Minibinder design against a glycine/D-amino acid oxidase

The target is a glycine/D-amino acid oxidase from Lewinellaceae. Its binding site consists largely of loops and is rich in arginine and lysine.

Target sequence: MRFLIIGQGLAGTLTGYRLERAGHDVHYVDAPEQMAASAVAAGIVNPITGRRFVKSWRIDELIPEAKAVYTELESLLGVRFWHEMPLIRTLYNRGDRNDWEVRSGDPGYREYMEDQPDPGGIPELTEPVFAYAGVRHAARVDVGTMVAAFREKIVAEGRFLAEEFDYARIETLLGTSKRPEARNERKDLRAFPASHPPRTPEGLPRTLEGPSGTLRGPEYDQIICCEGWRARFNPWFAHLPHGGNKGEVLIVKTKAPLLDRMFKHRVFLVPLADDTYWVGATSENRFDDDSPTPHNRQYLEDRLAEVLKVPYEIIDHRAAVRPTVRDRRLFIGVHPEEPRLAILNGLGTKGASLAPLGSRWLVEHLLEGKAIPAEVDIGRWGA

Starting binder, 65 residues: GIRTITTTFVNDKGEEKEFTYEYDDNYGSIELESLENIVEDIAKDFPNESPEALYDMVDELIDAY

Structure prediction before any mutation:
């Protein structure tokens, strides 16, 4: 079968990889001009979340699947981006410690919880705290490195088109007469050319680049929408309760390695490459744009100064909109009127942990007819 | 310090609900009473979700990473 993936972020990369691994012909289209939300996020996989120390949704299933697919991609691409490390959390008082201990006494929680962690060098770096707790089986995915390495591969194979997708082209690309009926028909979106280039000797299109690219209709058996927050412009899935959550973060640099583990004290502090650290995040459900703001810059600086008592340099300030869902679960499924049009989206803040299993559920449904779990199936929102 | 934050949640009927909570900057987290009030209110919209799932859902709404 031949597939087109709209959006080559975290969701599109994992979905595309699974289809290619199954022996299918996969092409990609994505807009080149900005950081995707997944490239701004730390890529945290966090089993134990929030003020009440609860298990992340389906974490028992999510972690093994994440480790499997990310390490497979590391082997394929020859780069490392899956980093297992503990997350150290501050317990601020006896109440926090009591709540933690109640959770860690639960057999379903115990695997993920360390009551007496080794905090490493953290106590020398921060203000005095009441106690520390440890989250086991946490990880960081360097999503930006993964996406970039996969993009390099698919560009070399002639499978990537660097453009904003024009949804008016869906019917032509599938060979249907249906057109999007949405009010926000994007006339400013660039249309794919109608011409059909010659196939390679292997029977695959050589390239999917620009107006002179390989796209013509009917060309694809399936189209999969993985465009993150830009899905608000997709008229085919306008009936879904797409949401947005804007996050802002700082990138800081130190002269020497500061931490070898993740730390949550007021904010998250996450080790990156080259003695840099991700500091985040702010969270806003109402926002005017996806740009960094002076007030959130100041907020993050003030929180960071309360956390870190050693020298550092702030080298960047980033913002992105996390694609969210009304019930905070994924969007997975096929369009009710056009089963050749599918979606994987709504990854929210937890995309690094959710996308591995979410992409598996979608691909197994498309290729094998396996049921998508009801709580993530787009059919839960009706037609 | 302690800040009062107003945010929105869209329920299973498509209704936008506004709620207000207290955020403790010293914890980098929501005040416990505010958290319990939001969880109790949201539980009415998701009657089949476990308590743990509701807390996880509220964490995504309030304190994202």
């Amino acid at each position: 079968m031949r597939f087109l993936i709209i959006g080559q972020g975290l969701a599109g990369t994992l979905t595309g990889y699974r289809l290619e691994r199954a022996g299918h012909d996969v092409h990609y289209v994505d807009a080149p001009e900005q950081m995707a939300a997944s490239a701004v996020a730390a890529g945290i996989v966090n089993p134990i979340t929030g003020r009440r120390f609860v298990k992340s949704w389906r974490i028992d299933e999510l972690i093994p699947e994440a480790k499997a697919v990310y390490t497979e991609l590391e082997s394929l691409l020859g780069v490392r981006f899956w980093h297992e490390m503990p997350l150290i959390r501050t317990l601020y008082n006896r109440g926090d410690r009591n709540d933690w201990e109640v959770r860690s006494g639960d057999p379903g929680y115990r695997e993920y919880m360390e009551d007496q962690p080794d905090p490493g060098g953290i106590p020398e770096l921060t203000e005095p705290v009441f106690a520390y707790a440890g989250v086991r089986h946490a990880a960081r995915v360097d999503v930006g490195t993964m996406v970039a390495a996969f993009r390099e591969k698919i560009v070399a194979e002639g499978r990537f088109l660097a453009e904003e997708f024009d949804y008016a082209r869906i019917e032509t690309l599938l060979g249907t007469s249906k057109r999007p009926e949405a009010r926000n028909e994007r006339k400013d979106l660039r249309a794919f050319p109608a011409s059909h280039p010659p196939r390679t000797p292997e029977g695959l299109p050589r390239t999917l680049e620009g107006p002179s690219g390989t796209l013509r209709g009917p060309e694809y058996d399936q189209i999969i929408c993985c465009e993150g927050w830009r899905a608000r412009f997709n008229p085919w899935f306008a009936h879904l309760p797409h949401g947005g959550n804007k996050g802002e973060v700082l990138i800081v640099k130190t002269k020497a390695p500061l931490l070898d583990r993740m730390f949550k004290h007021r904010v998250f502090l996450v080790p990156l490459a080259d003695d840099t650290y991700w500091v985040g995040a702010t969270s806003e459900n109402r926002f005017d744009d996806d740009s960094p703001t002076p007030h959130n810059r100041q907020y993050l600086e003030d929180r960071l100064a309360e956390v870190l008592k050693v020298p550092y340099e702030i080298i960047d300030h980033r913002a992105a909109v996390r694609p969210t869902v009304r019930d905070r679960r994924l969007f997975i499924g096929v369009h009710p009127e056009e089963p050749r049009l599918a979606i994987l989206n709504g990854l929210g803040t937890k995309g690094a942990s959710l996308a591995p299993l979410g992409s598996r559920w979608l691909v197994e449904h498309l290729l094998e007819g396996k049921a998508i779990p009801a709580e993530v199936d787009i059919g839960r929102w009706g037609a | 310090g302690i800040r009062t934050i107003t945010t929105t949640f869209v329920n299973d009927k498509g209704e936008e609900k506004e709620f207000t909570y207290e955020y403790d900057d010293n914890y980098g987290s929501i005040e416990l009473e505010s958290l319990e009030n939001i969880v109790e209110d949201i539980a009415k919209d998701f009657p089949n979700e476990s308590p743990e799932a509701l807390y996880d859902m509220v964490d995504e709404l309030i304190d994202a990473y």

All structures and binding outcomes here are computed predictions, not measurements. Each trial alters the working design, the best binder so far, and is compared with it.

1. Which way does Glu60→Leu, in the binder's second helix, shift predicted affinity? Sharply downward. Glu60 rests against target Arg328 and Thr349 and hydrogen-bonds to the Thr349 backbone, whereas the variant cannot be placed reliably on the target. Leucine's side chain cannot form that bond and probably suits these polar surroundings poorly. Glu60 stays.

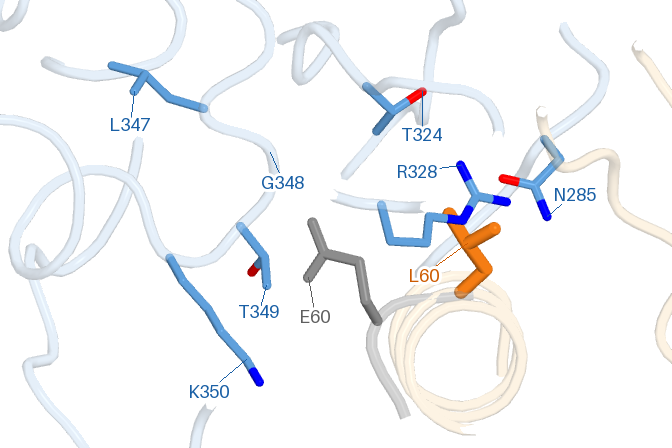
Glu60→Leu, overlaid on the earlier pose near target Arg328, Thr349 and Lys350, with the old side chain gray, the new one orange and target residues blue. The close-ups each come from a single predicted structure, whose polar contacts are dashed; the text follows the consensus of the predictions, so the two can differ.

2. Does Tyr65→Glu, at the binder's C-terminus, reduce predicted affinity? No, it raises it. Tyrosine lies against target Ile44, Asn46, Phe268 and Lys350. Glutamate keeps the Ile44 contact, forms a salt bridge with Lys350 and makes a backbone hydrogen bond to Arg322. The binder shifts, giving up contacts with target Tyr92, Arg286 and Arg326, while its Asp63 gains the Gly50 backbone and Phe268. A smaller, acidic residue may let this end settle better among basic neighbors. Glu65 enters the working design.

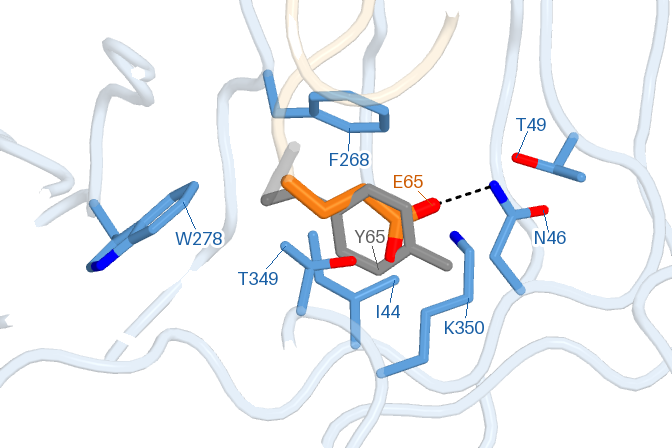
Tyr65→Glu near target Ile44, Asn46, Phe268 and Lys350.

3. What does Asn26→Asp, in the loop after the binder's second strand, mean for binding? It is predicted to weaken. Asparagine only grazes target Tyr92. Aspartate pairs with Arg266 but also sits near the like-charged Glu306. As the pose moves, binder Asp63 loses target Lys264 and Phe268, and binder Met57 loses Arg328. These costs appear to outweigh the new salt bridge, and Asn26 stays.

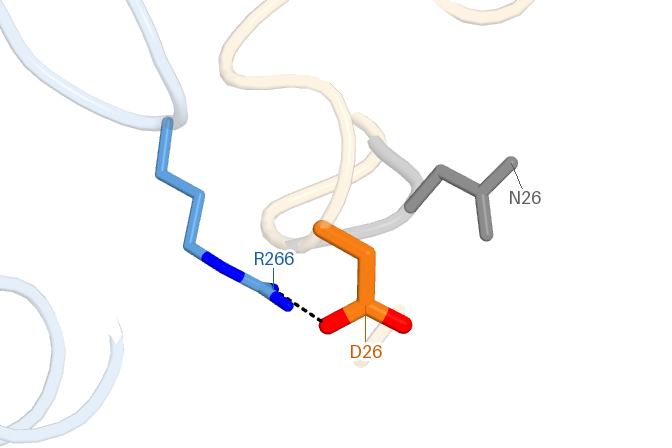
Asn26→Asp beside target Arg266, with the old binder overlaid on the new pose.

4. In which direction do Thr8→Ser, in the first strand, and Glu52→Asp, in the second helix, move affinity? It likely drops. Neither original residue holds a steady contact. Ser8 brushes target Asn285 and Arg286, while Asp52 forms a salt bridge with Arg103 and a hydrogen bond with Tyr109. However, the binder repositions, separating its Asp63 from Gly50 and Phe268, and its Glu65 from Ile44. The new bonds may come at the expense of the C-terminal fit. Neither substitution is kept.

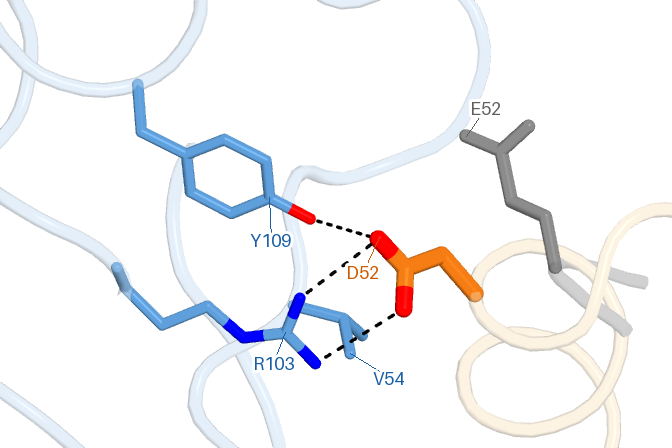
Glu52→Asp near target Val54, Arg103 and Tyr109, with the old binder overlaid on the new pose.

5. Do Ile30→Phe, in the loop before the first helix, and Glu52→Ala lower expected affinity? Yes, severely. Neither original residue touches the target consistently, yet the model finds no convincing placement for the variant. The contacts do not explain this, and the effects of the added ring and the removed charge cannot be separated. Both substitutions are dropped.

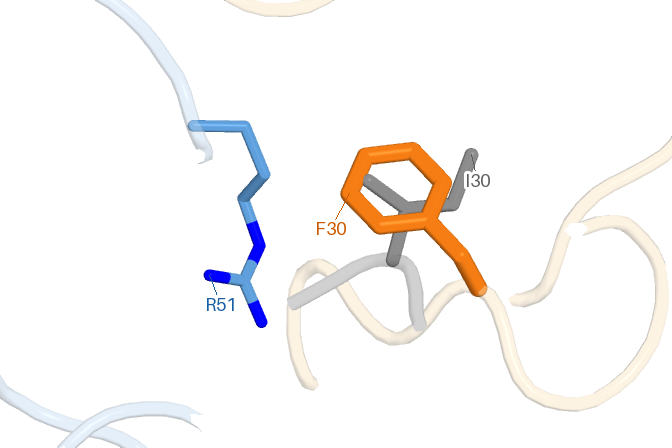
Ile30→Phe near target Arg51.

6. How does binding respond to Ala53→Trp in the second helix? It is predicted to be much weaker. Alanine just reaches target Arg328, and the far larger tryptophan only skims Arg326. The pose changes, and binder Asp63 loses Gly50 and Phe268. The extra bulk may displace the helix without finding a pocket to fill. Ala53 remains.

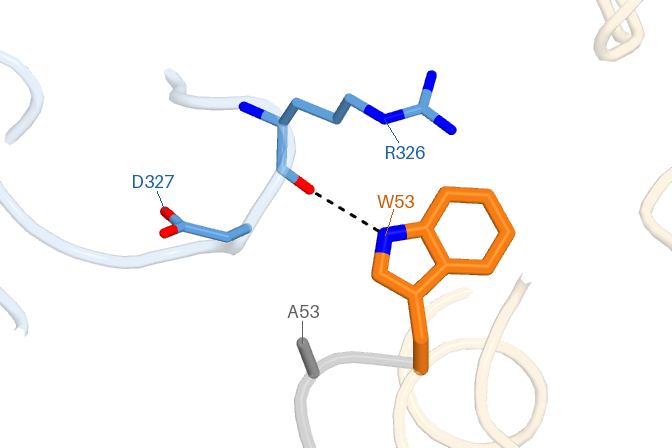
Ala53→Trp near target Arg326 and Asp327.

7. Where does Leu32→Asp, in the first helix, take modelled affinity? Steeply down. Neither side chain has a lasting target contact, but the binder moves and its Asp63 again leaves Gly50 and Phe268. The cause may be indirect: aspartate favors helices less than leucine does and cannot replace its hydrophobic packing within a fold. Leu32 is retained.

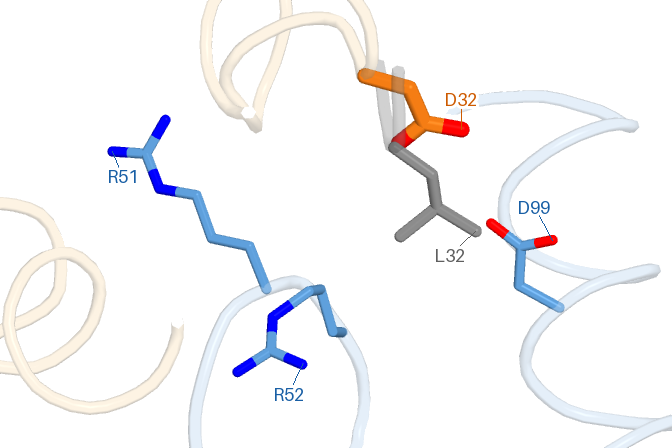
Leu32→Asp near target Arg51, Arg52 and Asp99.

8. Do Glu16→Trp, in the second strand, and Ala53→His reduce predicted affinity? Yes, they do. Glu16 has no steady partner in this pose, and tryptophan merely brushes target Arg286. Position 53 trades a glancing contact with Arg328 for one with Arg329, and the shifted binder loses the contact between its Asp63 and Phe268. This fits a dislike of bulk at position 53, although Trp16 may contribute. Neither is carried forward.

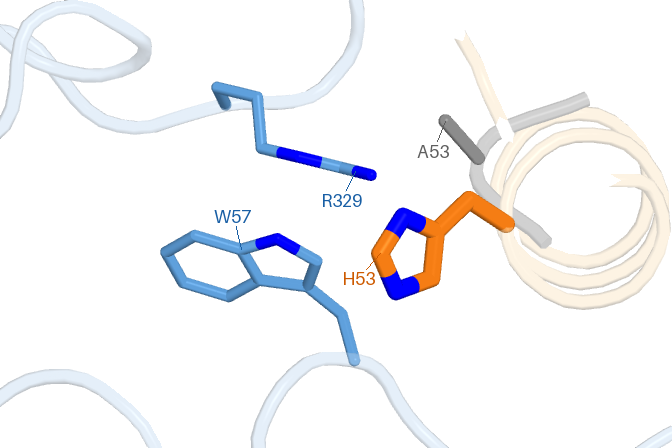
Ala53→His near target Trp57 and Arg329, with the old binder overlaid on the new pose.

9. What is the consequence of Thr8→Asn together with Leu61→His, in the second helix? Reduced binding is expected. Asn8 lies against target Arg326, where threonine had no stable contact. Leu61 lightly touches Ser283 and Asn285, while histidine grazes Val325, Asp327 and Arg328. In the altered pose, the binder's first strand picks up Asn285, but its Asp63 loses Lys264 and Phe268 and its Glu65 loses Ile44. The trade appears unfavorable, whichever substitution drives it, and both are discarded.

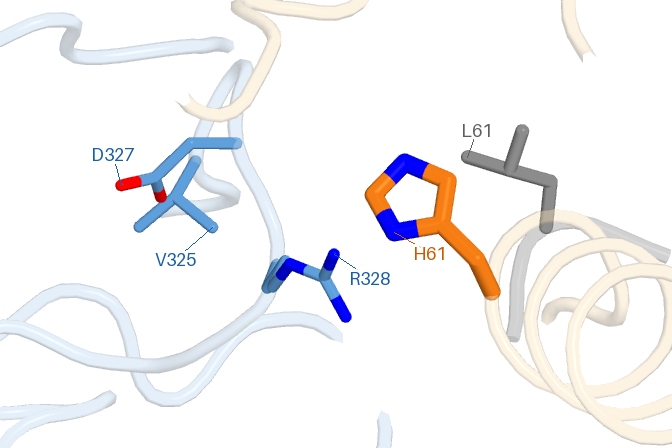
Leu61→His near target Val325, Asp327 and Arg328, with the old binder overlaid on the new pose.

10. Which way do Ser29→Asp and Phe46→Met, in separate binder loops, shift predicted affinity? Strongly upward. Neither original residue engages the target steadily. Asp29 forms a salt bridge with target Arg51 and lies against Arg266, and the flexible Met46 settles against Asp327. Binder Asn26 and Tyr27 also gain hydrogen bonds to Arg266, Tyr92 and Asp96. An acid between two arginines plausibly anchors this loop, but neither substitution is tested alone, so the credit is shared. Both join the working design.

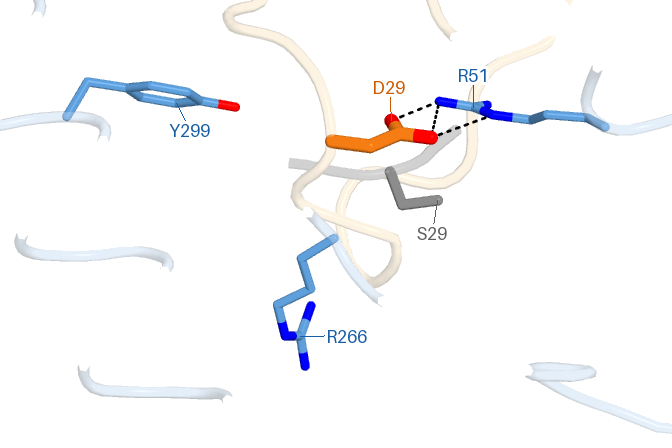
Ser29→Asp near target Arg51, Arg266 and Tyr299, with the old binder overlaid on the new pose.

11. Do Thr7→Asp, in the first strand, and Asp56→Glu, in the second helix, reduce expected affinity? No, they leave it about as it is. Position 7 has no steady contact either way. Asp56 grazes target Arg52 and Val54, while the longer glutamate rests on Val54 and pairs with Arg328, as binder Glu60 now does too. The added contacts bring no clear benefit, perhaps because exposed salt bridges compete with water. The working design stands.

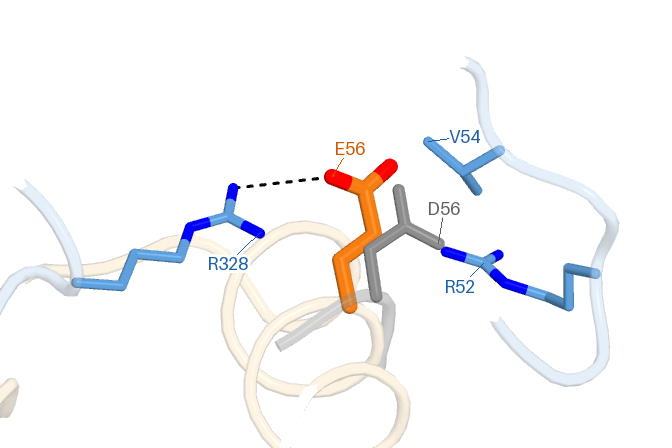
Asp56→Glu near target Arg52, Val54 and Arg328.

12. What does Thr8→Ser alone do to binding? The prediction is essentially unaltered. Neither residue holds on to the target, so losing a methyl group probably matters little. This points toward Asp52 as the problem in trial 4, although the working design has since changed. Thr8 stays.

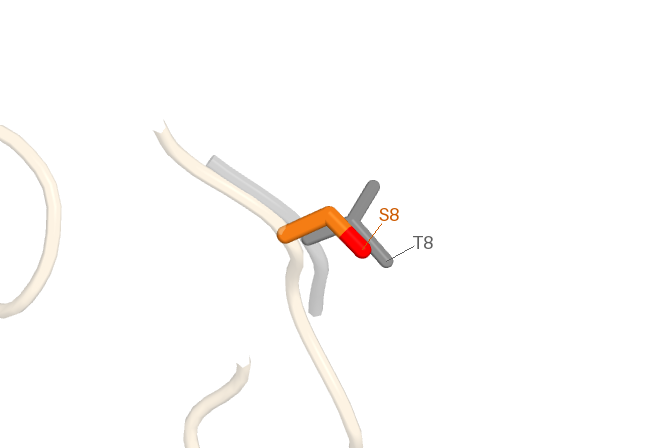
Thr8→Ser, with no target residue close enough to draw.

13. In which direction does Glu49→Leu, in the loop before the second helix, move affinity? Neither; it is likely about unchanged. Position 49 makes no stable target contact, whether charged or hydrophobic. Binder Ile38 loses target Asn285 and binder Glu65 loses its bond to Arg322, apparently at little cost. Glu49 is kept.

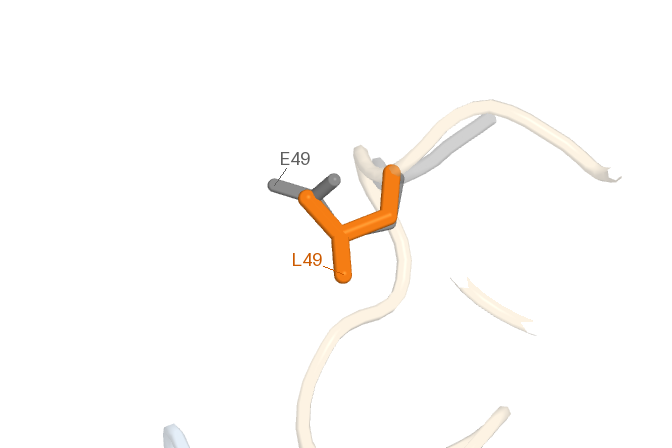
Glu49→Leu, with no target residue close enough to draw.

14. Does Asp59→Lys, in the second helix, reduce predicted affinity? Yes, greatly. Aspartate sits against target Arg51, whereas lysine only skims Arg52 and Val54. Binder Tyr27 also loses its backbone bond to Tyr92, and gains elsewhere do not compensate. Reversing the charge beside two arginines probably replaces attraction with repulsion. Asp59 stays.

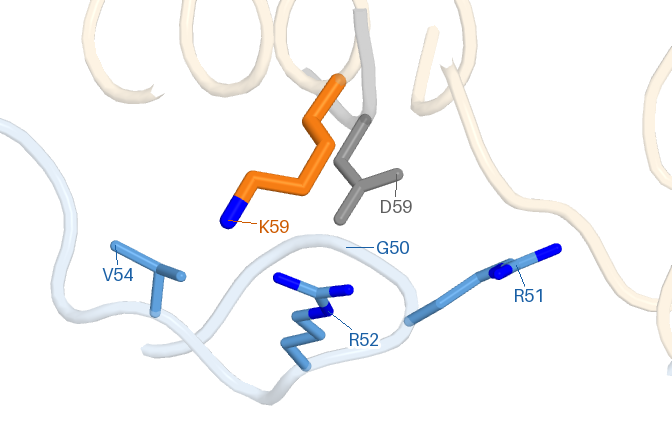
Asp59→Lys near target Gly50, Arg51, Arg52 and Val54.

The best design comes from trial 10 and carries Ser29→Asp, Phe46→Met and Tyr65→Glu. It is predicted to bind far better than the starting binder, with a confidently modelled interface.

Final sequence: GIRTITTTFVNDKGEEKEFTYEYDDNYGDIELESLENIVEDIAKDMPNESPEALYDMVDELIDAE

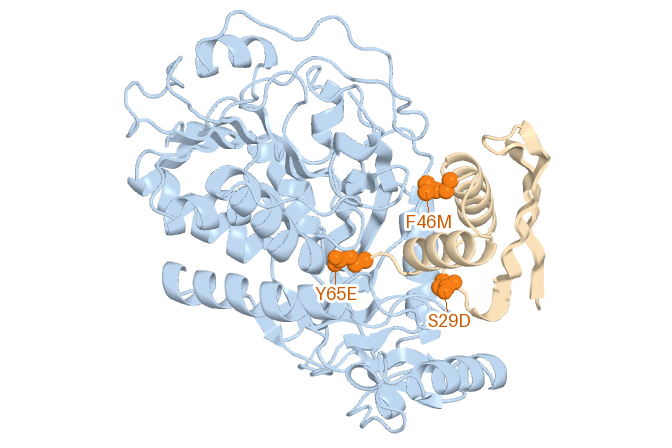
The final complex, with the target pale blue, the binder pale orange and side chains that differ from the start as orange spheres.

What does this target want from a binder? The predictions favor acidic side chains matched to its basic residues. Binder Asp29 and Asp59 meet target Arg51, while Glu40, Asp41 and Asp45 pair with Arg190 or Arg286. Binder Asp63 bridges to Arg89 and Lys264 and touches Gly50 and Phe268, and the Phe268 contact disappears in many weaker variants. Glutamate is preferred to tyrosine at position 65, and to leucine at 60, even though Glu60 has no steady contact in the final model.

Uncharged binder residues complete the modelled interface. The aromatic Tyr27 lies against target Arg51 and Tyr92, Tyr55 against Arg52, and the flexible Met46 and Met57 against Asp327 and Arg328, respectively.

The predictions argue against a positive charge at binder position 59, a bulky ring at 53, and aspartate at 26 or 32. They favor new salt bridges only where the existing fit, especially around Asp63, survives.